Client: Which surface of the target does this nanobody cover?

Consultant: The target is a DUF5067 domain-containing protein, and the binder covers a helical patch, the loops around it and a little neighbouring strand. The surface mixes hydrophobic and charged side chains. All structures and binding outcomes here are computed predictions, not measurements.

Client: Here is the target sequence: MTLKKKLGVAALAATLMLTGCSGAAATSTQPKPNETAVVEAPKTDMAVTTFKDKTLTTKDVVIKITDVKTIPVGEKGNEYGETPVIAFWYNTTNVSGREMDAMEWLVLFSAYQDNDPNVENELRVGLLPDDAFRQSQTAKIKKGGTVQNAVAYKLSDTTTPVKLVAATGLGSNEIGSMTFELK

And here is the starting nanobody: QVQLVESGGGLVQPGGSLRLSCVASGFSFSSSIISFMGWFRQAPGKEREGLSRILLDGSGLTSYSDSVKGRFTISRDNAKNTVYLQMNSLKPEDTAVYYCARKEFQTGPGDGYDYWGQGTQVTVSS

The two are predicted to dock like this:
């Protein structure tokens, strides 16, 4: 029944023949003299959520780490801290346009040092390591806008590498992790 | 002393709704301390499960576990030092004691969440 109408409408030349195969059933199709360079919107990777090359990509946000430093107690960026810190500078880009600011980092990332055989050692956030970004921490980011910020984590030792883990679902959906050596 | 007090639990039929409240005292949501408030639950014989959290600063960023995403909504009222959990489309498996908790990023006594309420019972049954 419905199958018989298929042909009557392909009218167009528009779609399905598309469509087919390797596929056949869907992709492609299309008769296409003047455009075959017609492209679908890039919807592949719409489900791709990755953390690699210092860049976290989700459907809502892109966060790119632009610098990483260890800062001893008393030095610039850690003048009043009680421990050495690892500091990350990063850009936050609002992809989806939902309400967000650069504190999205705290929703998505956790930092660890694997230096205790009995517990995971999650690091606490330290003081802001770069006063230039005091205002940008809570500035609302427009869709397509990018805001720079920095964050520091209190080190529990100065030798164990820091593992930065990106996750959703309150940590249960790990996206990925990167390890940063302390120097 | 920081205290968190949950309320709004009770008995509800499957498909029903409840709104939980968590009133905080001993600190202000308007303070400069960056923190989450979150909701957790624990059913008998099961480990405590994180459900949702909301950042008290900035835009009020939220996260949800997959088990409740789309059914539960966390919100805050900073003027009332209160966080809410709106629970819709409740199922028997949502039966548990529900806790609110606070994680302070820059201070606080330890890992994870630093302060906990005593819990409120939610029971979903026909």
């Amino acid at each position: 029944m419905t199958l018989k109408k298929k042909l009557g409408v392909a009218a167009l030349a528009a779609t399905l023949m598309l469509t087919g195969c390797s596929g056949a059933a869907a992709t492609s199709t299309q008769p296409k003299p003047n455009e075959t360079a017609v492209v679908e919107a890039p919807k592949t990777d719409m489900a791709v959520t990755t953390f690699k090359d210092k860049t976290l990509t989700t459907k809502d946000v892109v966060i790119k780490i632009t610098d990483v430093k260890t800062i001893p107690v008393g030095e610039k960026g850690n003048e009043y801290g009680e421990t050495p810190v690892i500091a990350f500078w990063y850009n936050t880009t609002n992809v989806s346009g939902r309400e967000m600011d650069a504190m999205e980092w705290l929703v998505l990332f956790s930092a660890y040092q694997d230096n205790d055989p009995n517990v995971e050692n999650e690091l606490r956030v330290g003081l802001l390591p770069d006063d230039a970004f005091r205002q940008s921490q809570t500035a609302k980011i427009k869709k397509g806008g990018t805001v720079q910020n920095a964050v520091a984590y209190k080190l529990s030792d100065t030798t164990t590498p820091v593992k930065l883990v990106a996750a959703t679902g309150l940590g249960s959906n790990e996206i990925g992790s990167m390890t940063f050596e302390l120097k | 002393q920081v205290q968190l007090v949950e309320s709004g639990g009770g008995l509800v039929q499957p498909g029903g709704s409840l709104r939980l409240s968590c009133v905080a005292s001993g600190f202000s949501f308007s303070s400069s301390i960056i923190s989450f408030m979150g909701w957790f639950r624990q059913a008998p014989g099961k480990e405590r499960e994180g459900l949702s959290r909301i950042l008290l600063d900035g835009s009020g960023l939220t996260s949800y576990s997959d088990s409740v995403k789309g059914r539960f909504t966390i919100s805050r009222d900073n003027a009332k030092n209160t966080v809410y959990l709106q629970m819709n489309s409740l199922k028997p498996e949502d039966t548990a004691v529900y806790y609110c908790a606070r994680k302070e990023f820059q201070t606080g006594p330890g890992d994870g969440y630093d302060y906990w309420g005593q819990g409120t019972q939610v029971t979903v049954s026909s």

Consultant: Numbering runs sequentially along each chain and follows no antibody scheme. Each step makes a substitution in the parent sequence, meaning the best design so far, and is ranked against it.

Client: What do you predict K103Q does to target engagement?

Consultant: It probably weakens engagement. The binder's Lys103, in CDR3, forms a salt bridge with target Glu122, although it also lies near the target's positive Arg124. With glutamine, the binder cannot be placed reliably, so there are no new contacts to read. I infer that the salt bridge is worth more than the nearby repulsion costs. Lysine stays.

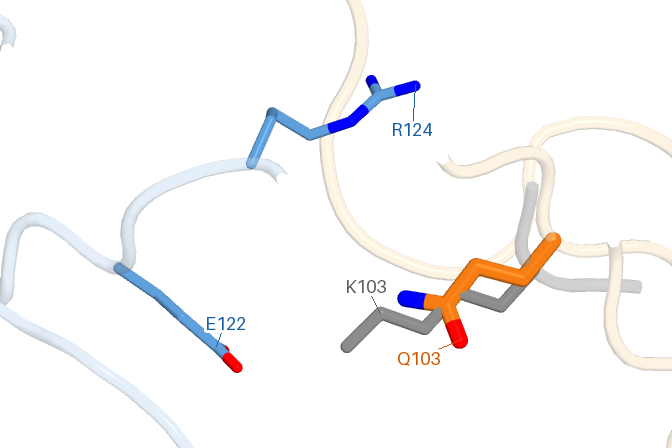
K103Q beside target Glu122 and Arg124, with the old side chain in gray, the new one in orange and target residues in blue. Throughout, dashed lines are the polar contacts of just the one model drawn; the description keeps to bonds found in a majority of the models.

Client: Does D57L do anything to binding at all?

Consultant: Yes, it greatly strengthens predicted binding. Asp57 in CDR2 rests against target Met103, and leucine keeps that contact while also reaching target Thr138. A hydrophobic side chain probably suits the methionine much better than a carboxylate, which is costly to shield from water.

The gain comes despite losses elsewhere: binder Ile34 leaves target Met103, binder Ser59 leaves target Met100, and binder Asp114 loses its salt bridge to target Arg124. Leu57 enters the parent sequence.

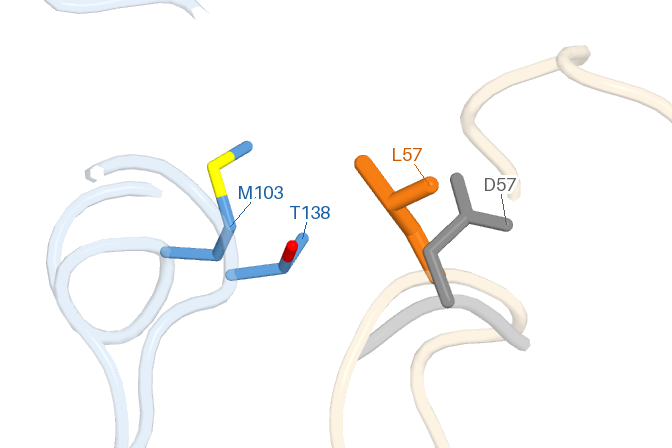
D57L with target Met103 and Thr138.

Client: Does L61S help or hurt?

Consultant: It is predicted to help. Leu61 in CDR2 lies against the target's Met100, Met103, Glu104 and Val107. In a shifted pose, serine touches only Glu104 and Val107 of these, but adds a hydrogen bond to the glutamate. A small hydroxyl group may suit this acidic part of the helix better than a bulky hydrocarbon does. Ser61 is carried forward alongside Leu57.

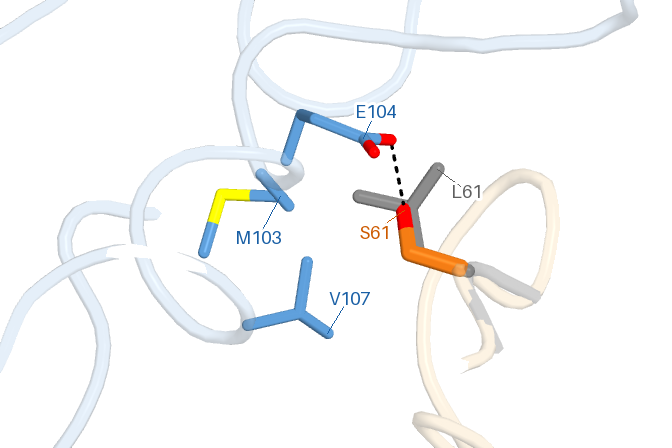
L61S with target Met103, Glu104 and Val107, the old binder laid onto the new pose.

Client: What should S61T mean for engagement?

Consultant: Probably weaker engagement. Like serine, threonine hydrogen-bonds to target Glu104 and sits against both that residue and target Val107, so the contacts alone don't explain the drop. The pose moves, which may mean the extra methyl group is awkward to accommodate. The parent sequence keeps serine.

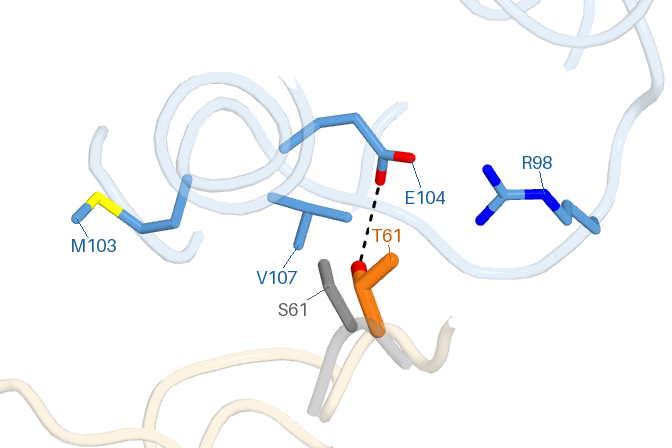
S61T among target Arg98, Met103, Glu104 and Val107.

Client: Does L55Q affect binding at all?

Consultant: Yes, it sharply weakens modelled binding. Leu55 in CDR2 nestles against Met103 and Leu106 on the target helix. Glutamine trades these contacts for a hydrogen bond to target Asp101.

As the binder moves, its Ser59 settles against target Asp101, but its Leu57 comes off target Met103 and its Ser61 loses close packing with target Glu104 and Val107. The new hydrogen bond seems poor compensation for disturbing the loop's fit. Leucine stays.

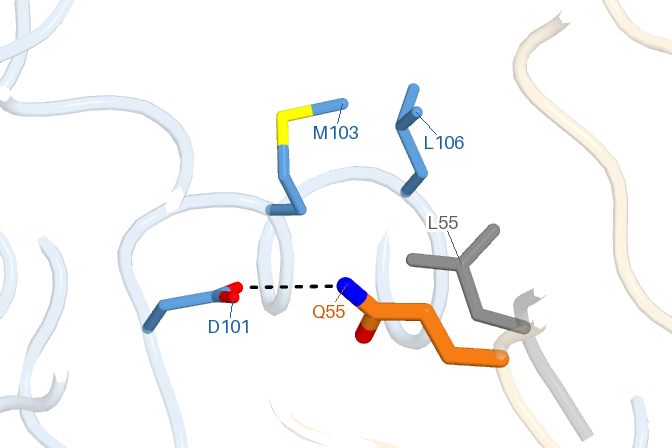
L55Q with target Asp101, Met103 and Leu106.

Client: Is S59Y a help or a hindrance?

Consultant: Neither, by prediction. Ser59 in CDR2 touches target Glu99 and Met100 and makes a backbone hydrogen bond to target Asp101. Tyrosine keeps that bond in an altered pose and lies against the target's Glu99, Asp101 and Lys140. The backbone bond, which either residue can supply, may be what matters here. The parent sequence is unchanged.

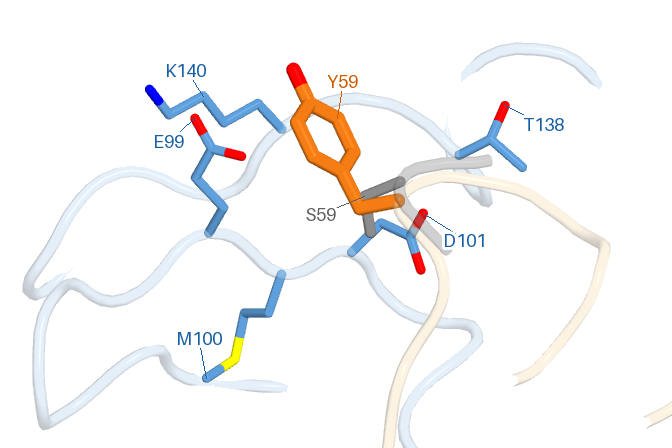
S59Y with target Glu99, Met100, Asp101, Thr138 and Lys140.

Client: What consequence do you expect from L55Y?

Consultant: Probably much weaker engagement. Tyrosine still meets target Met103 and Leu106, as leucine does, but the binder shifts. Its Leu57 loses target Met103, and its Ser61 no longer fits snugly against target Glu104. The larger ring apparently holds its place at its neighbours' expense, and it is not kept.

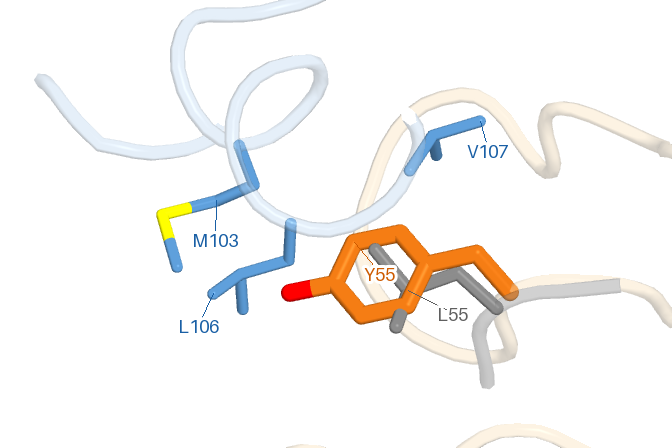
L55Y beside target Met103, Leu106 and Val107.

Client: Does L55H make any difference to binding?

Consultant: Yes, computed binding is far weaker. Where leucine lies against target Met103 and Leu106, histidine gives no trustworthy arrangement of the complex, so I can't assign it contacts. Taken with glutamine and tyrosine, it suggests that this site needs both leucine's hydrophobicity and its shape. Leu55 remains.

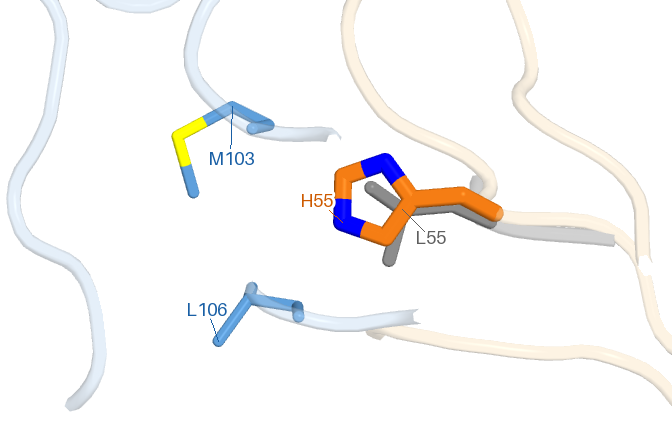
L55H with target Met103 and Leu106, the variant laid onto the earlier design's pose.

Client: Does I34W help or hurt?

Consultant: Neither, in the model. In the parent sequence, Ile34 of CDR1 touches target Leu18. Tryptophan instead reaches target Leu106 and Val125 as the pose adjusts, and binder Gln106 also gains contact with that valine. The contacts don't explain why this added packing brings no benefit. Isoleucine stays.

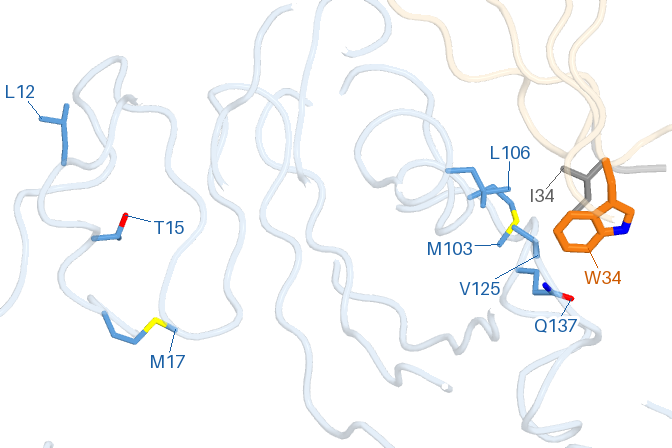
I34W with target residues including Met103, Leu106, Val125 and Gln137.

Client: What is your prediction for engagement with S61D?

Consultant: Probably weaker engagement. Serine's hydrogen bond to target Glu104 gives way to one with the backbone of target Asp101. Aspartate still touches the glutamate, but puts a negative charge close to both acidic residues. Repulsion plausibly outweighs any benefit, even though the changed pose brings binder Phe36 against target Leu106. Serine is retained.

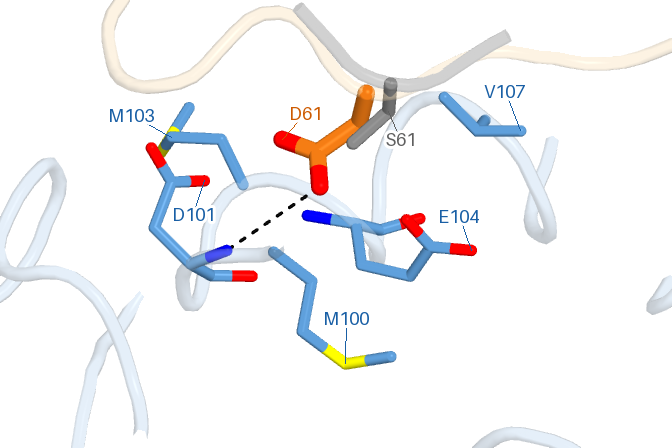
S61D among target Met100, Asp101, Met103, Glu104 and Val107.

Client: Does P109E do anything to binding?

Consultant: Not really, it is predicted to be neutral. Pro109 in CDR3 has no consistent contact with the target. With glutamate the pose shifts and a backbone hydrogen bond forms with target Arg124, though no salt bridge appears. Losing proline's rigidity might offset that bond. This step leaves the parent sequence as it is.

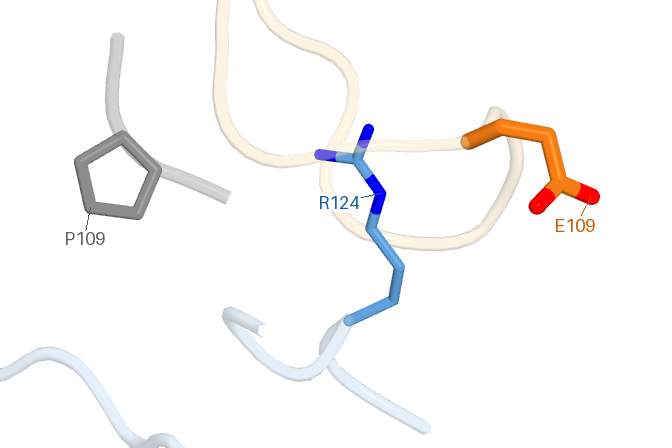
P109E and target Arg124, the old binder laid onto the new pose.

Client: Would S32E help or hurt?

Consultant: Neither is expected. Ser32 in CDR1 only grazes target Leu18, and glutamate finds no lasting partner in the shifted pose. The added charge probably remains in water, where it changes little. It is not carried forward.

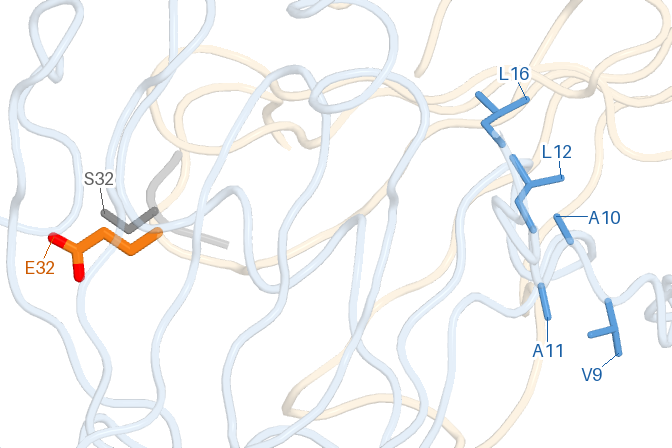
S32E with target Val9, Ala10, Ala11, Leu12 and Leu16.

Client: How should S61K affect engagement?

Consultant: It probably weakens it greatly. Lysine replaces serine's hydrogen bond to target Glu104 with a salt bridge and still touches target Val107, but it also presses against the target's positive Arg98. The binder moves, and its own Glu104 and Asp114 gain a backbone hydrogen bond and a salt bridge, respectively, with target Arg124.

Those attractions apparently cannot pay for the bulk and the like charge. Serine, which is small, polar and uncharged, stays.

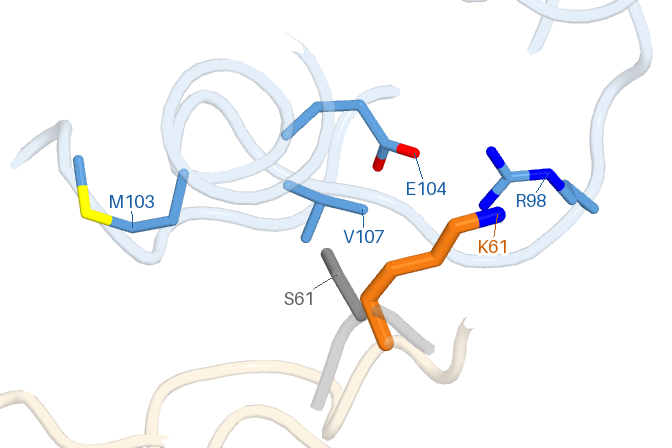
S61K among target Arg98, Met103, Glu104 and Val107.

Client: Does F105L change binding at all?

Consultant: Yes, predicted binding is much stronger. Phe105 in CDR3 lies against target Leu106 and Val125, with a backbone-to-backbone hydrogen bond to the valine. Leucine keeps both interactions with target Val125 and gives up target Leu106.

In the adjusted pose, binder Phe36 takes up contact with target Leu106, and binder Gln106 meets target Val125. The smaller side chain may let its neighbours settle more closely. Leu105 joins the parent sequence.

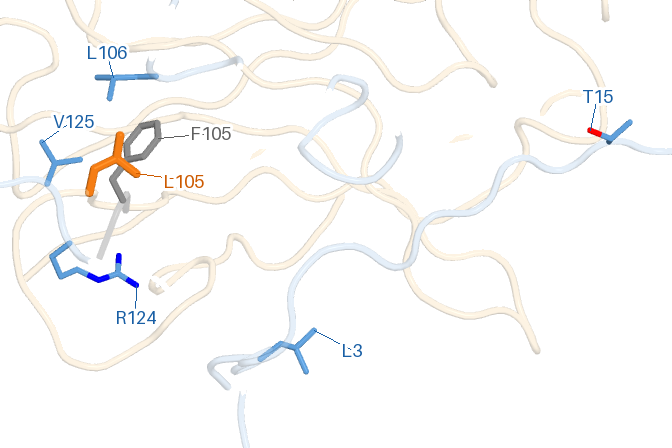
F105L with target residues including Leu106, Arg124 and Val125.

Client: Does T107W help or hurt?

Consultant: Neither, as computed. Thr107 in CDR3 just brushes target Arg124 and Lys154, and tryptophan is similarly loose against target Leu127 and Lys154. Binder Gly108 gains a backbone hydrogen bond to target Arg124, but the large ring seems to find no pocket to fill. Threonine stays.

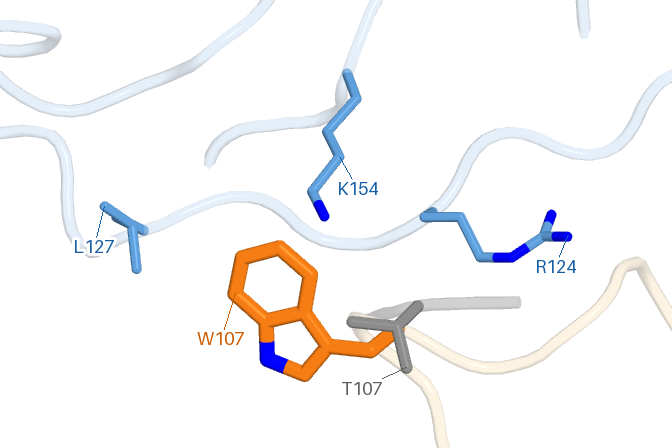
T107W near target Arg124, Leu127 and Lys154.

Client: What do you predict for engagement after D111R?

Consultant: Probably no change. Asp111 in CDR3 skims the target's Glu120, Glu122 and Arg124, while arginine makes only glancing contact with target Val119 and Glu120. Even a charge reversal is tolerated, presumably because neither side chain pairs closely with a target charge. The parent sequence keeps aspartate.

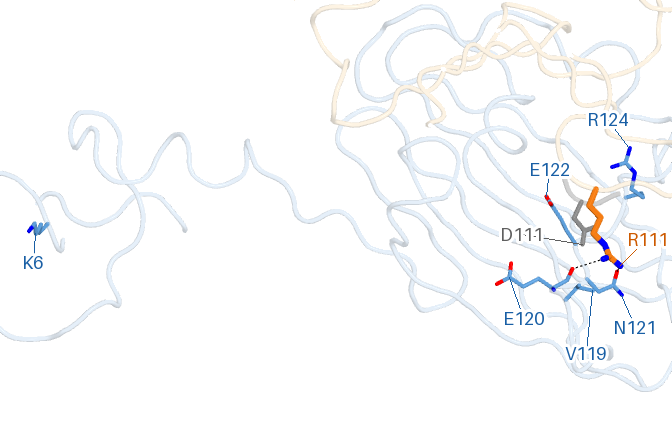
D111R with target residues including Val119, Glu120, Glu122 and Arg124.

Client: Does T62N have any effect on binding?

Consultant: Not really, the modelled effect is neutral. Thr62 in CDR2 has only marginal contact with target Val107, and so does asparagine. Exchanging small polar residues at the rim seems to matter little, and threonine remains.

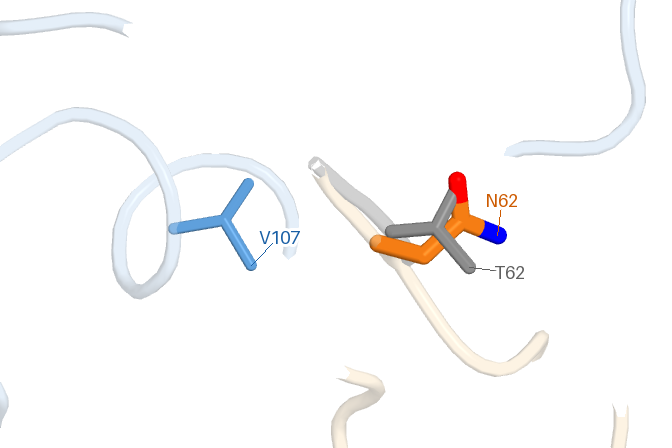
T62N beside target Val107.

Client: Does D111E help or hurt?

Consultant: Neither, according to the prediction. Glutamate keeps the negative charge on a longer arm. The pose shifts, but like aspartate it only brushes target Glu120, Glu122 and Arg124, so the extra reach appears to secure no partner. The substitution is not adopted.

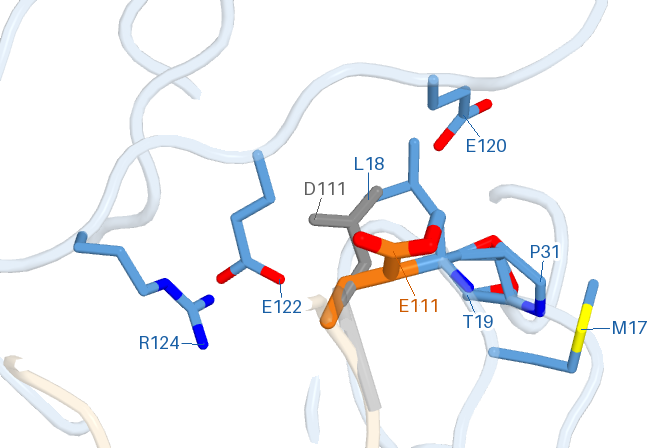
D111E with target residues including Glu120, Glu122 and Arg124, the old binder laid onto the new pose.

Client: Which design ranks highest overall?

Consultant: The one carrying D57L, L61S and F105L. Its interface is confidently modelled, and its predicted binding is far better than that of the start.

Its sequence is: QVQLVESGGGLVQPGGSLRLSCVASGFSFSSSIISFMGWFRQAPGKEREGLSRILLLGSGSTSYSDSVKGRFTISRDNAKNTVYLQMNSLKPEDTAVYYCARKELQTGPGDGYDYWGQGTQVTVSS

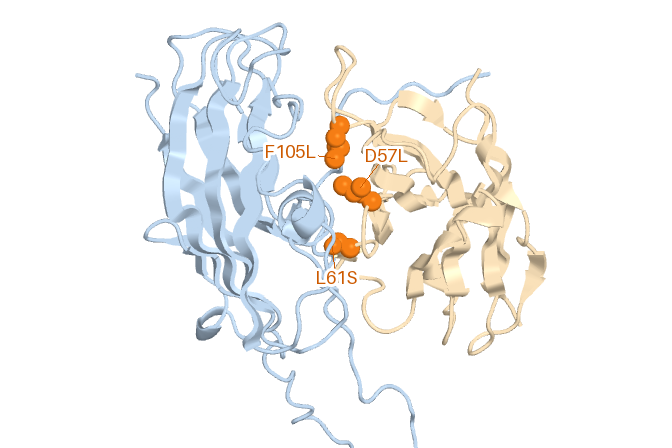
The whole final complex, with the target in pale blue, the binder in pale orange and the side chains from D57L, L61S and F105L as orange spheres.

Client: So what does this target want from a binder?

Consultant: The predictions favor a close hydrophobic fit to the target helix. Binder Leu55 and Leu57 cover target Met103, while binder Phe36 covers target Leu106 and Val107. At binder position 61 they favor serine, small and neutral, hydrogen-bonded to target Glu104. In CDR3 they favor leucine over phenylalanine at 105, against target Val125, and lysine at 103, paired with target Glu122.

Hydrogen bonds surround this core, though their individual worth is untested. Binder Arg53 and Asp66 bond to target Val107 and Asn173, respectively, and backbone bonds engage the target's Asp101, Arg124, Val125 and Lys154.

On the binder, the predictions argue against polar or aromatic replacements at 55, aspartate at 57, extra bulk or charge at 61, and removing the charge at 103. The substitutions at 32, 34, 59, 62, 107, 109 and 111 make little computed difference. Overall, they favor side chains that fit while leaving their neighbours well seated over ones that merely add a contact.